Shaping a minibinder against a Pseudomonas DUF4352 protein

A tyrosine on one of the target's strands is the landmark of this binding site, with greasy side chains and a few charged ones around it. The target is a DUF4352 domain-containing protein from Pseudomonas, possibly just one domain of it, and the binder has 64 residues. Every structure and outcome here is computed, and none is measured.

Target sequence: MNKSINTKEQLDALLQEVGQGSNGDFYASIGGRSFVSATKENAIFYIARNDFMIIGVDDNKKSHVAFCVPKSLVGDGPHDVAWYKGDLTWTAEDNGNYQLIKSGRATLTFLKKEHERIGATGKIYFVLPDGREIEGDFNIKLV

Starting binder: MKKTMRELALEFLREEGFPEESADFIDFNEEEGRMKIKAEGISIRDFVIALLVKSYVAGNYASQ

In the starting model, the binder's third helix lays I44, F47, V48, L51 and L52 across the target's strands, where L52 meets that tyrosine, target Y46. Farther along, binder S55 hydrogen bonds to target T89. From the first helix, binder F12 touches target L88 and binder E15 pairs with target R49. Each mutant is made from, and compared with, the best design so far, called the template.

What happens when R14M, E15A, E16D and L51M are made together? Predicted affinity falls. Alanine cannot keep the salt bridge from binder E15 to target R49, and the changes also disturb binder L51, which rests on target H64, and E16, which grazes target Y46. The mutant has no reliable modelled position, so its contacts are unknown and no single change can be blamed.

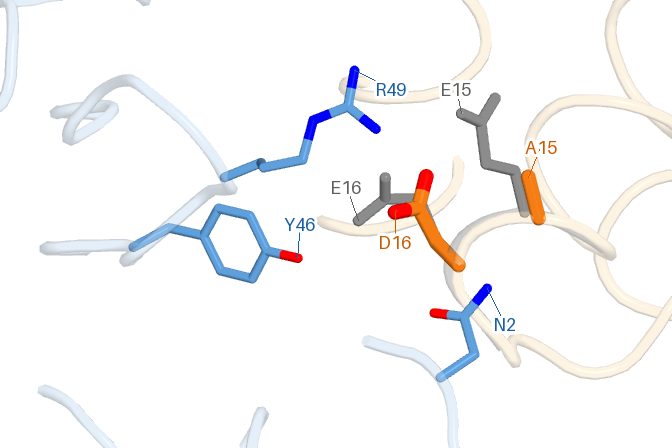
Binder changes E16D and E15A, overlaid on the template's pose near target Y46 and R49, with old side chains gray, new ones orange and target residues blue. Each close-up shows one of several predicted models, with close polar atoms joined by dashes; the description keeps to bonds found in a majority of the models.

How does the combination F12L, G17A, V48H and L52A fare? It ranks far lower and cannot be placed with confidence. In the template, binder F12, V48 and L52 cover target L88, I44 and Y46, respectively. Shrinking two of them and making the other polar plausibly strips away hydrophobic contact, although an effect of G17A on the binder's loop cannot be excluded.

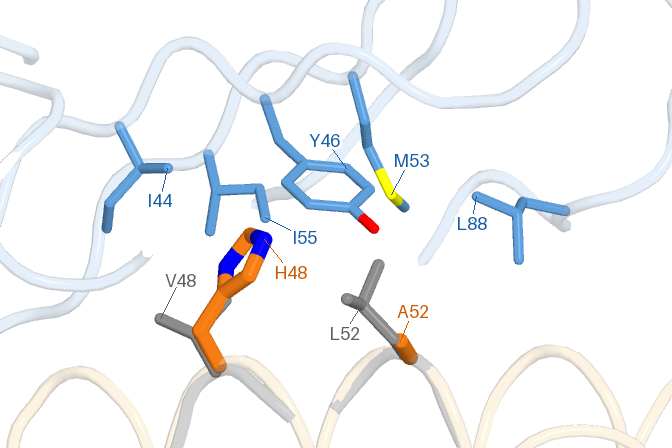
Binder changes V48H and L52A, overlaid on the template's pose beside target I44, Y46, M53, I55 and L88.

What about S43F, D46E, F47Q and L51V? This mutant underperforms in silico, with an uncertain pose. Glutamine removes the binder ring that lies against target V57 and K61, and valine shortens the side chain reaching target H64. Either could matter, but their effects are tangled with those at binder positions 43 and 46.

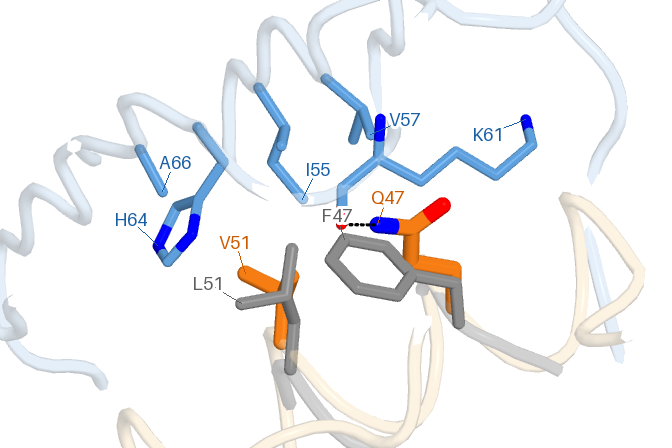
Binder changes L51V and F47Q, with target I55, V57, K61, H64 and A66.

What does F47L do alone? Predicted affinity is lower. Leucine is still hydrophobic, but it lacks the broad, flat face that phenylalanine offers to target V57 and K61. Shape may therefore count here, though the mutant's placement is too doubtful to confirm it.

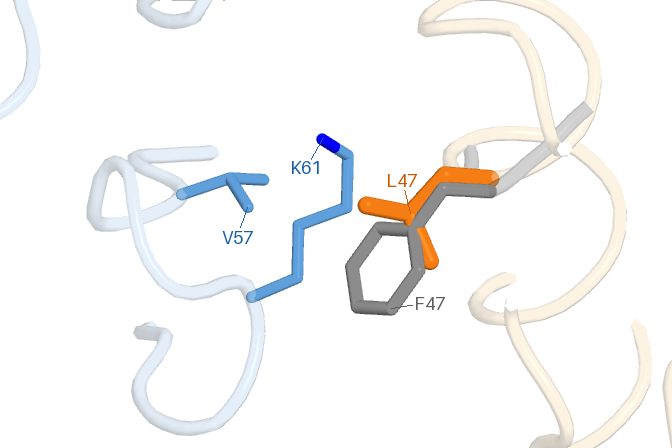
Binder change F47L, overlaid on the template's pose next to target V57 and K61.

What follows from E16R? The mutant ranks lower. Binder E16, in the first helix, only brushes target Y46, and the arginine version has no dependable pose. A positive charge close to target R49 might be unwelcome, but the contacts do not settle the cause.

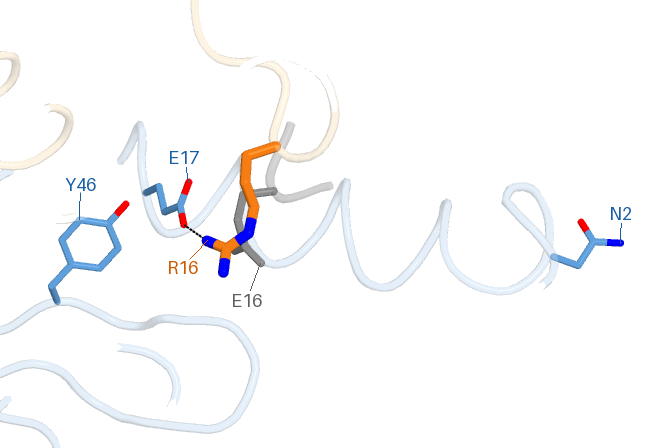
Binder change E16R, with target N2, E17 and Y46.

How does F47M compare with the template? Predicted affinity falls, and the binder's position becomes uncertain. Methionine is long and flexible enough to adapt to many greasy surfaces, yet it fails to stand in for phenylalanine against target V57 and K61. Together with the leucine result, this suggests a preference for an aromatic ring.

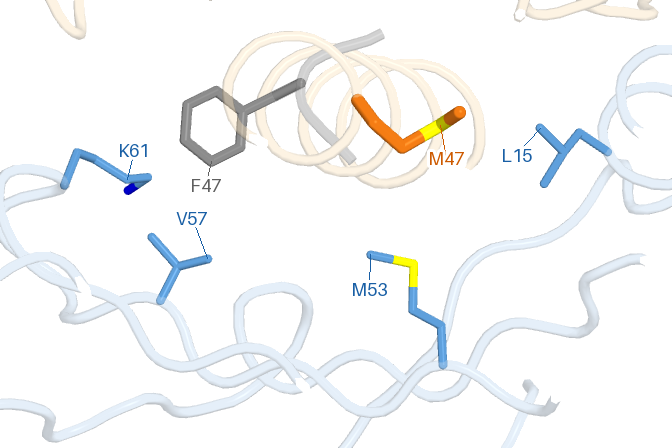
Binder change F47M, with target L15, M53, V57 and K61.

What is the effect of Y56M? It underperforms in silico. Binder Y56, on the third helix, makes only glancing contact with target D87 and L88. The ring may contribute more than that suggests, or help the binder fold, but without a trustworthy pose the reason stays open.

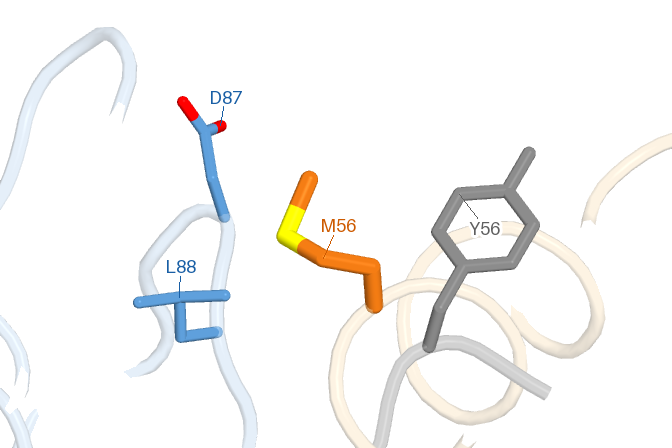
Binder change Y56M, with target D87 and L88.

What does R14D do? Predicted affinity is much lower, and no pose is convincing. Binder R14 has no lasting contact with the target, so the interface does not explain this. One possibility is that aspartate, a poor helix former, destabilizes the first helix, especially beside the binder's acidic E15 and E16.

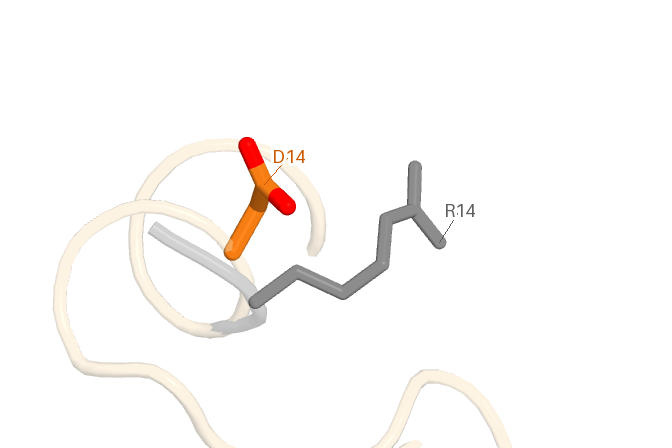
Binder change R14D, overlaid on the template's pose, with no target residue near enough to draw.

Where does L52F rank? It ranks lower than the template. Binder L52 sits against target Y46, and a phenylalanine could in principle stack with that ring. The mutant cannot be placed reliably, however, so perhaps the larger, stiffer side chain does not fit the space that leucine fills.

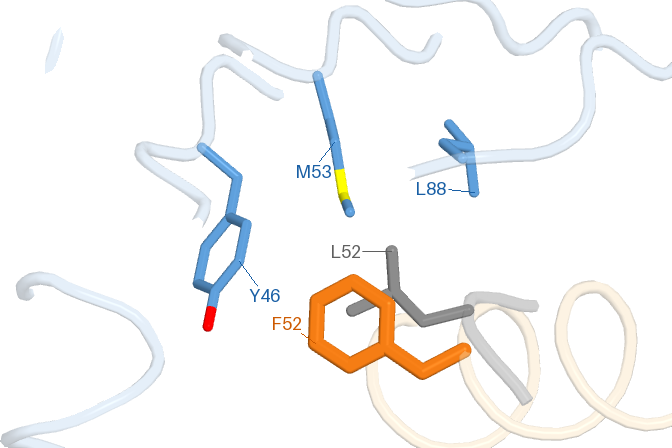
Binder change L52F, with target Y46, M53 and L88.

What comes of I49T? Predicted affinity falls, leaving the pose in doubt. Binder I49 does not consistently touch the target in the template, so no lost contact accounts for the result. Threonine keeps the branched shape but adds a hydroxyl, which may weaken hydrophobic packing around the third helix.

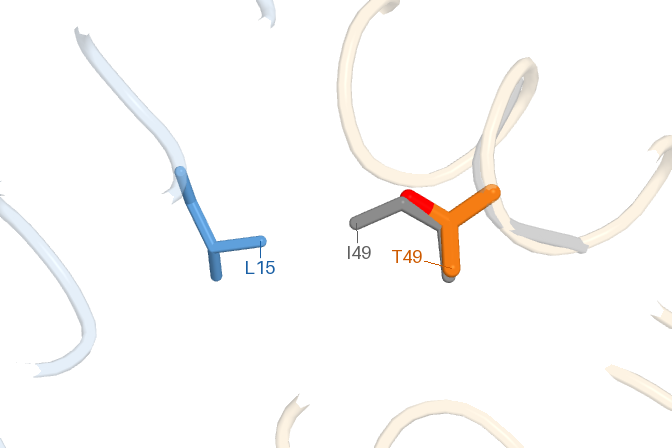
Binder change I49T, overlaid on the template's pose near target L15.

How do F12L, I42D, S55N and Y56R behave as a set? The mutant underperforms in silico and has no well-defined placement. The changes remove aromatic rings near target L88, put a charge in the binder loop skirting target K61, and replace the serine that hydrogen bonds to target T89. The result cannot be assigned to any one of them.

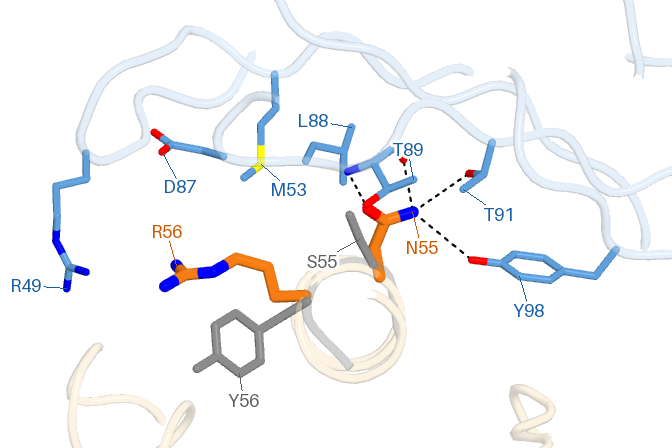
Binder changes S55N and Y56R, with target R49, M53, D87, L88, T89, T91 and Y98.

What happens with A58R? Predicted affinity drops sharply. Binder A58, late in the third helix, sets its methyl group against target L100. A long, charged arginine probably finds neither room nor a partner there, although the mutant's pose is too uncertain to show a clash.

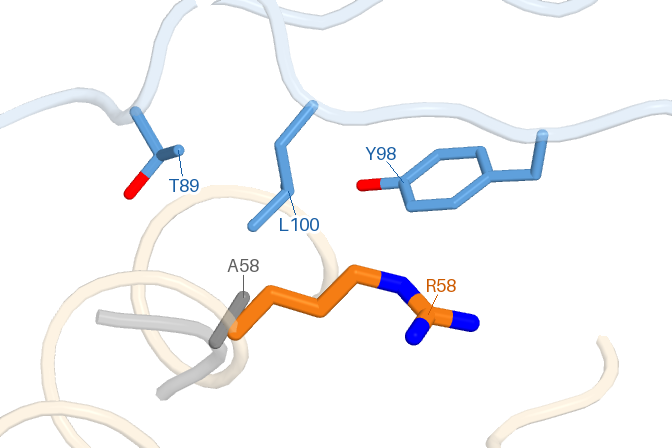
Binder change A58R, with target T89, Y98 and L100.

And what of F47Y? Predicted affinity rises. Tyrosine keeps the ring against target V57 and K61 and adds a hydrogen bond to target E93. This fits the other changes at binder position 47: the aromatic face appears to be needed, and a hydroxyl at its tip can reach a polar partner. This mutant becomes the template.

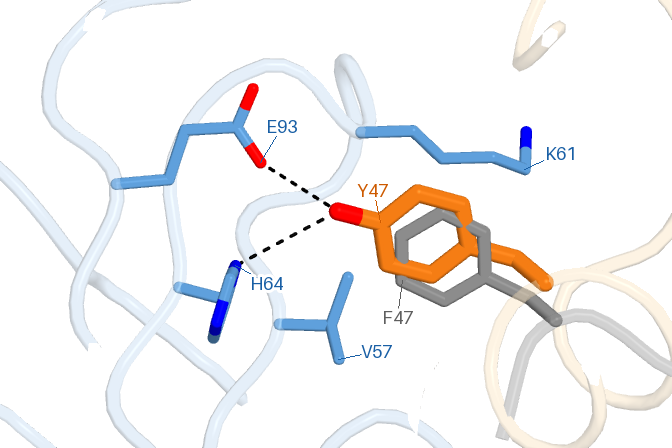
Binder change F47Y, with target V57, K61, H64 and E93.

What does D46M do to this template? Predicted affinity is much higher. Binder D46 had no stable partner on the target, whereas methionine reaches L11 and L15 on a target helix. Binder P19 and F25 also gain contact with target L11, and binder S43 hydrogen bonds to target D12. Replacing a charge with a greasy side chain apparently lets the binder close against this helix, extending the interface beyond the strands. The template now carries F47Y and D46M.

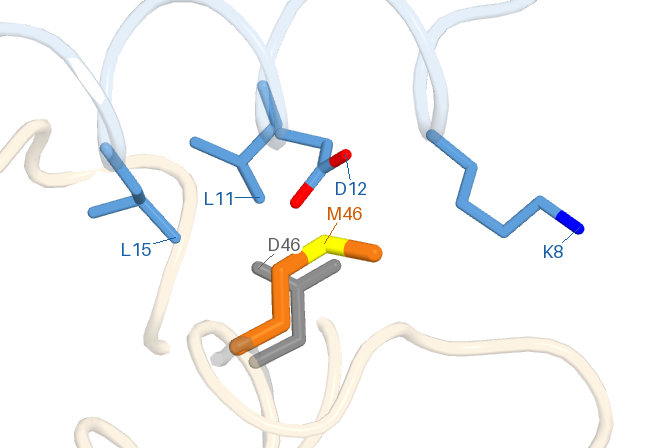
Binder change D46M, with target K8, L11, D12 and L15.

What difference does I44L make? Predicted affinity is essentially unchanged. At the start of the binder's third helix, leucine touches target E41, N42 and V57, just as isoleucine does. A backbone hydrogen bond from binder I42 to target K61 is lost without evident cost. The position seems to accept either shape, and the template keeps isoleucine.

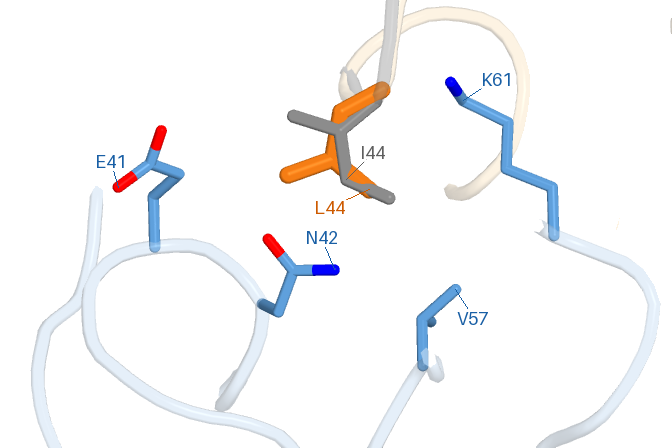
Binder change I44L, with target E41, N42, V57 and K61.

How does a mutant with P19S, S22N, S43P and I49N fare? It ranks far lower. In the template, binder P19 nestles against target L11, L14 and L15, binder I49 meets target L15, and binder S43 bonds to target D12. The mutant loses these contacts and shifts position, and binder F25 and R45 also let go of the target helix. Binder S19 and N22 instead hydrogen bond to target E17, which seems poor compensation for uncovering the leucines. The individual changes cannot be weighed separately, and none is kept.

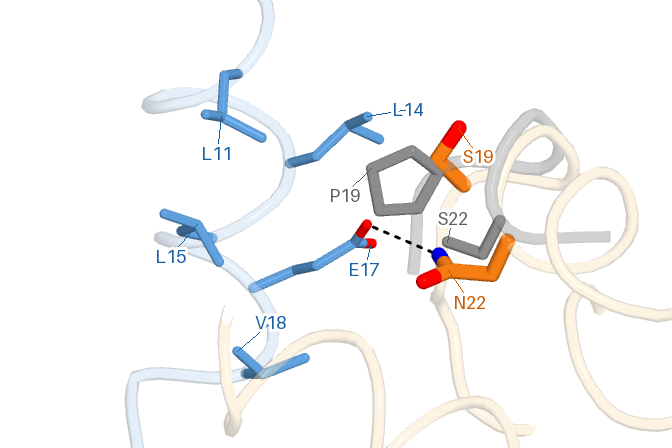
Binder changes P19S and S22N, with target L11, L14, L15, E17 and V18.

What is the result of L51I, K54R, S55N and G59A? The mutant outperforms the template in silico. Binder I51 keeps the contact with target H64, while R54 stays against target Y98 and adds a salt bridge to target E93. Binder N55 retains a hydrogen bond to the backbone of target T89, though it gives up others that serine made. Binder A59 trades glycine's backbone bond with target T89 for one with K85, and lies against target K85, L88 and T89.

Elsewhere, binder A39 and I44 gain contact with target K61 and binder L52 reaches target I55, while binder I44 leaves target V57. The salt bridge and the added packing are plausible contributors, but no change is tested alone. S55N also belonged to a lower-ranking set, so its own worth is unclear. All four changes enter the template.

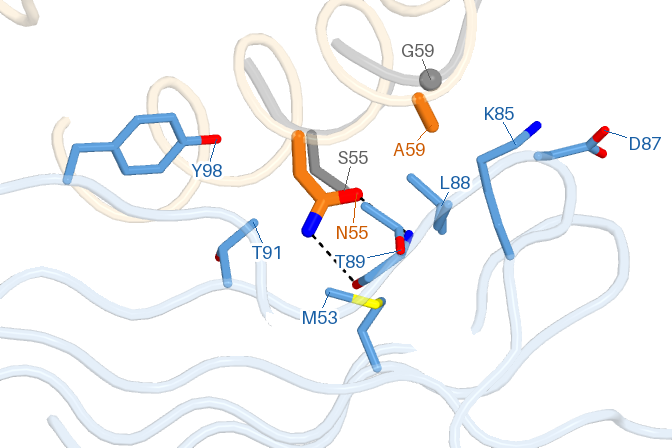
Binder changes S55N and G59A, with target M53, K85, D87, L88, T89, T91 and Y98.

What does V48I bring? The mutant ranks about level with the template. Isoleucine touches target I44 as valine does. Binder I51 picks up target V57 and binder N55 picks up target M53 and L88, but binder L52 loses target M53. The extra carbon seems to rearrange the packing with no net benefit, so valine stays.

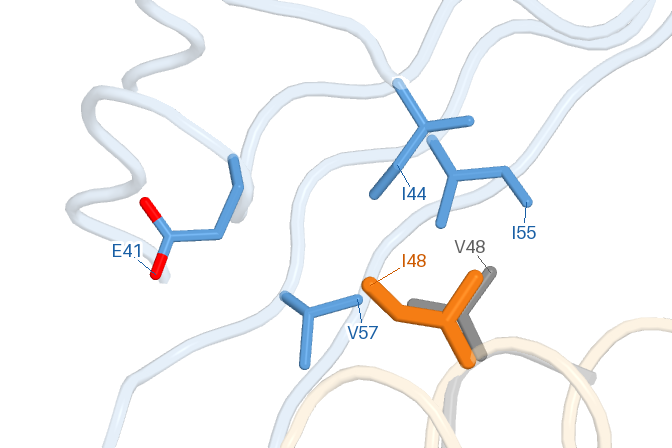
Binder change V48I, with target E41, I44, I55 and V57.

The best design overall carries D46M, F47Y, L51I, K54R, S55N and G59A. It ranks far higher than the starting binder, and its interface is predicted with confidence.

Final binder: MKKTMRELALEFLREEGFPEESADFIDFNEEEGRMKIKAEGISIRMYVIAILVRNYVAANYASQ

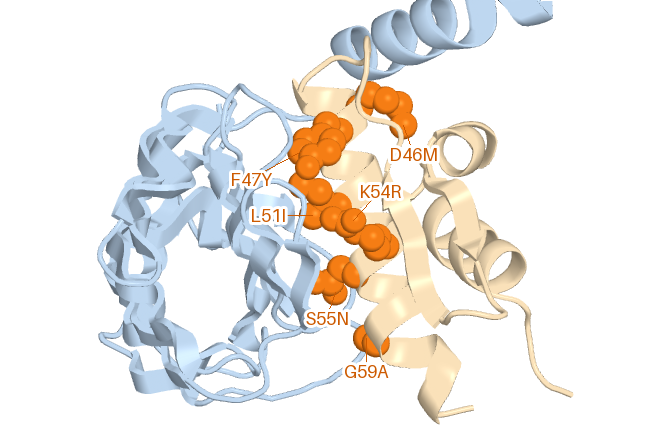
The whole final complex, with the target pale blue, the binder pale orange and the side chains that differ from the start as orange spheres.

The predictions favor a binder that covers both the target's strands and its leucine-bearing helix. On the strands, that means an aromatic ring at binder position 47, preferably tyrosine to reach target E93, and medium-sized aliphatic side chains at 44, 48, 51 and 52. Against target L11 and L15, it means methionine at binder position 46, supported by nonpolar P19, F25 and I49. Polar contacts frame this core: binder E15 with target R49, binder S43 with target D12, binder R54 with target E93, and a hydrogen bond donor at binder position 55 facing target T89.

The predictions disfavor losing the ring at binder position 47 or 56, enlarging 52 to phenylalanine, putting arginine at 16 or 58, and making the side chains over the target's leucines polar. They also warn against aspartate at binder position 14, a reminder that a residue away from the interface can still matter.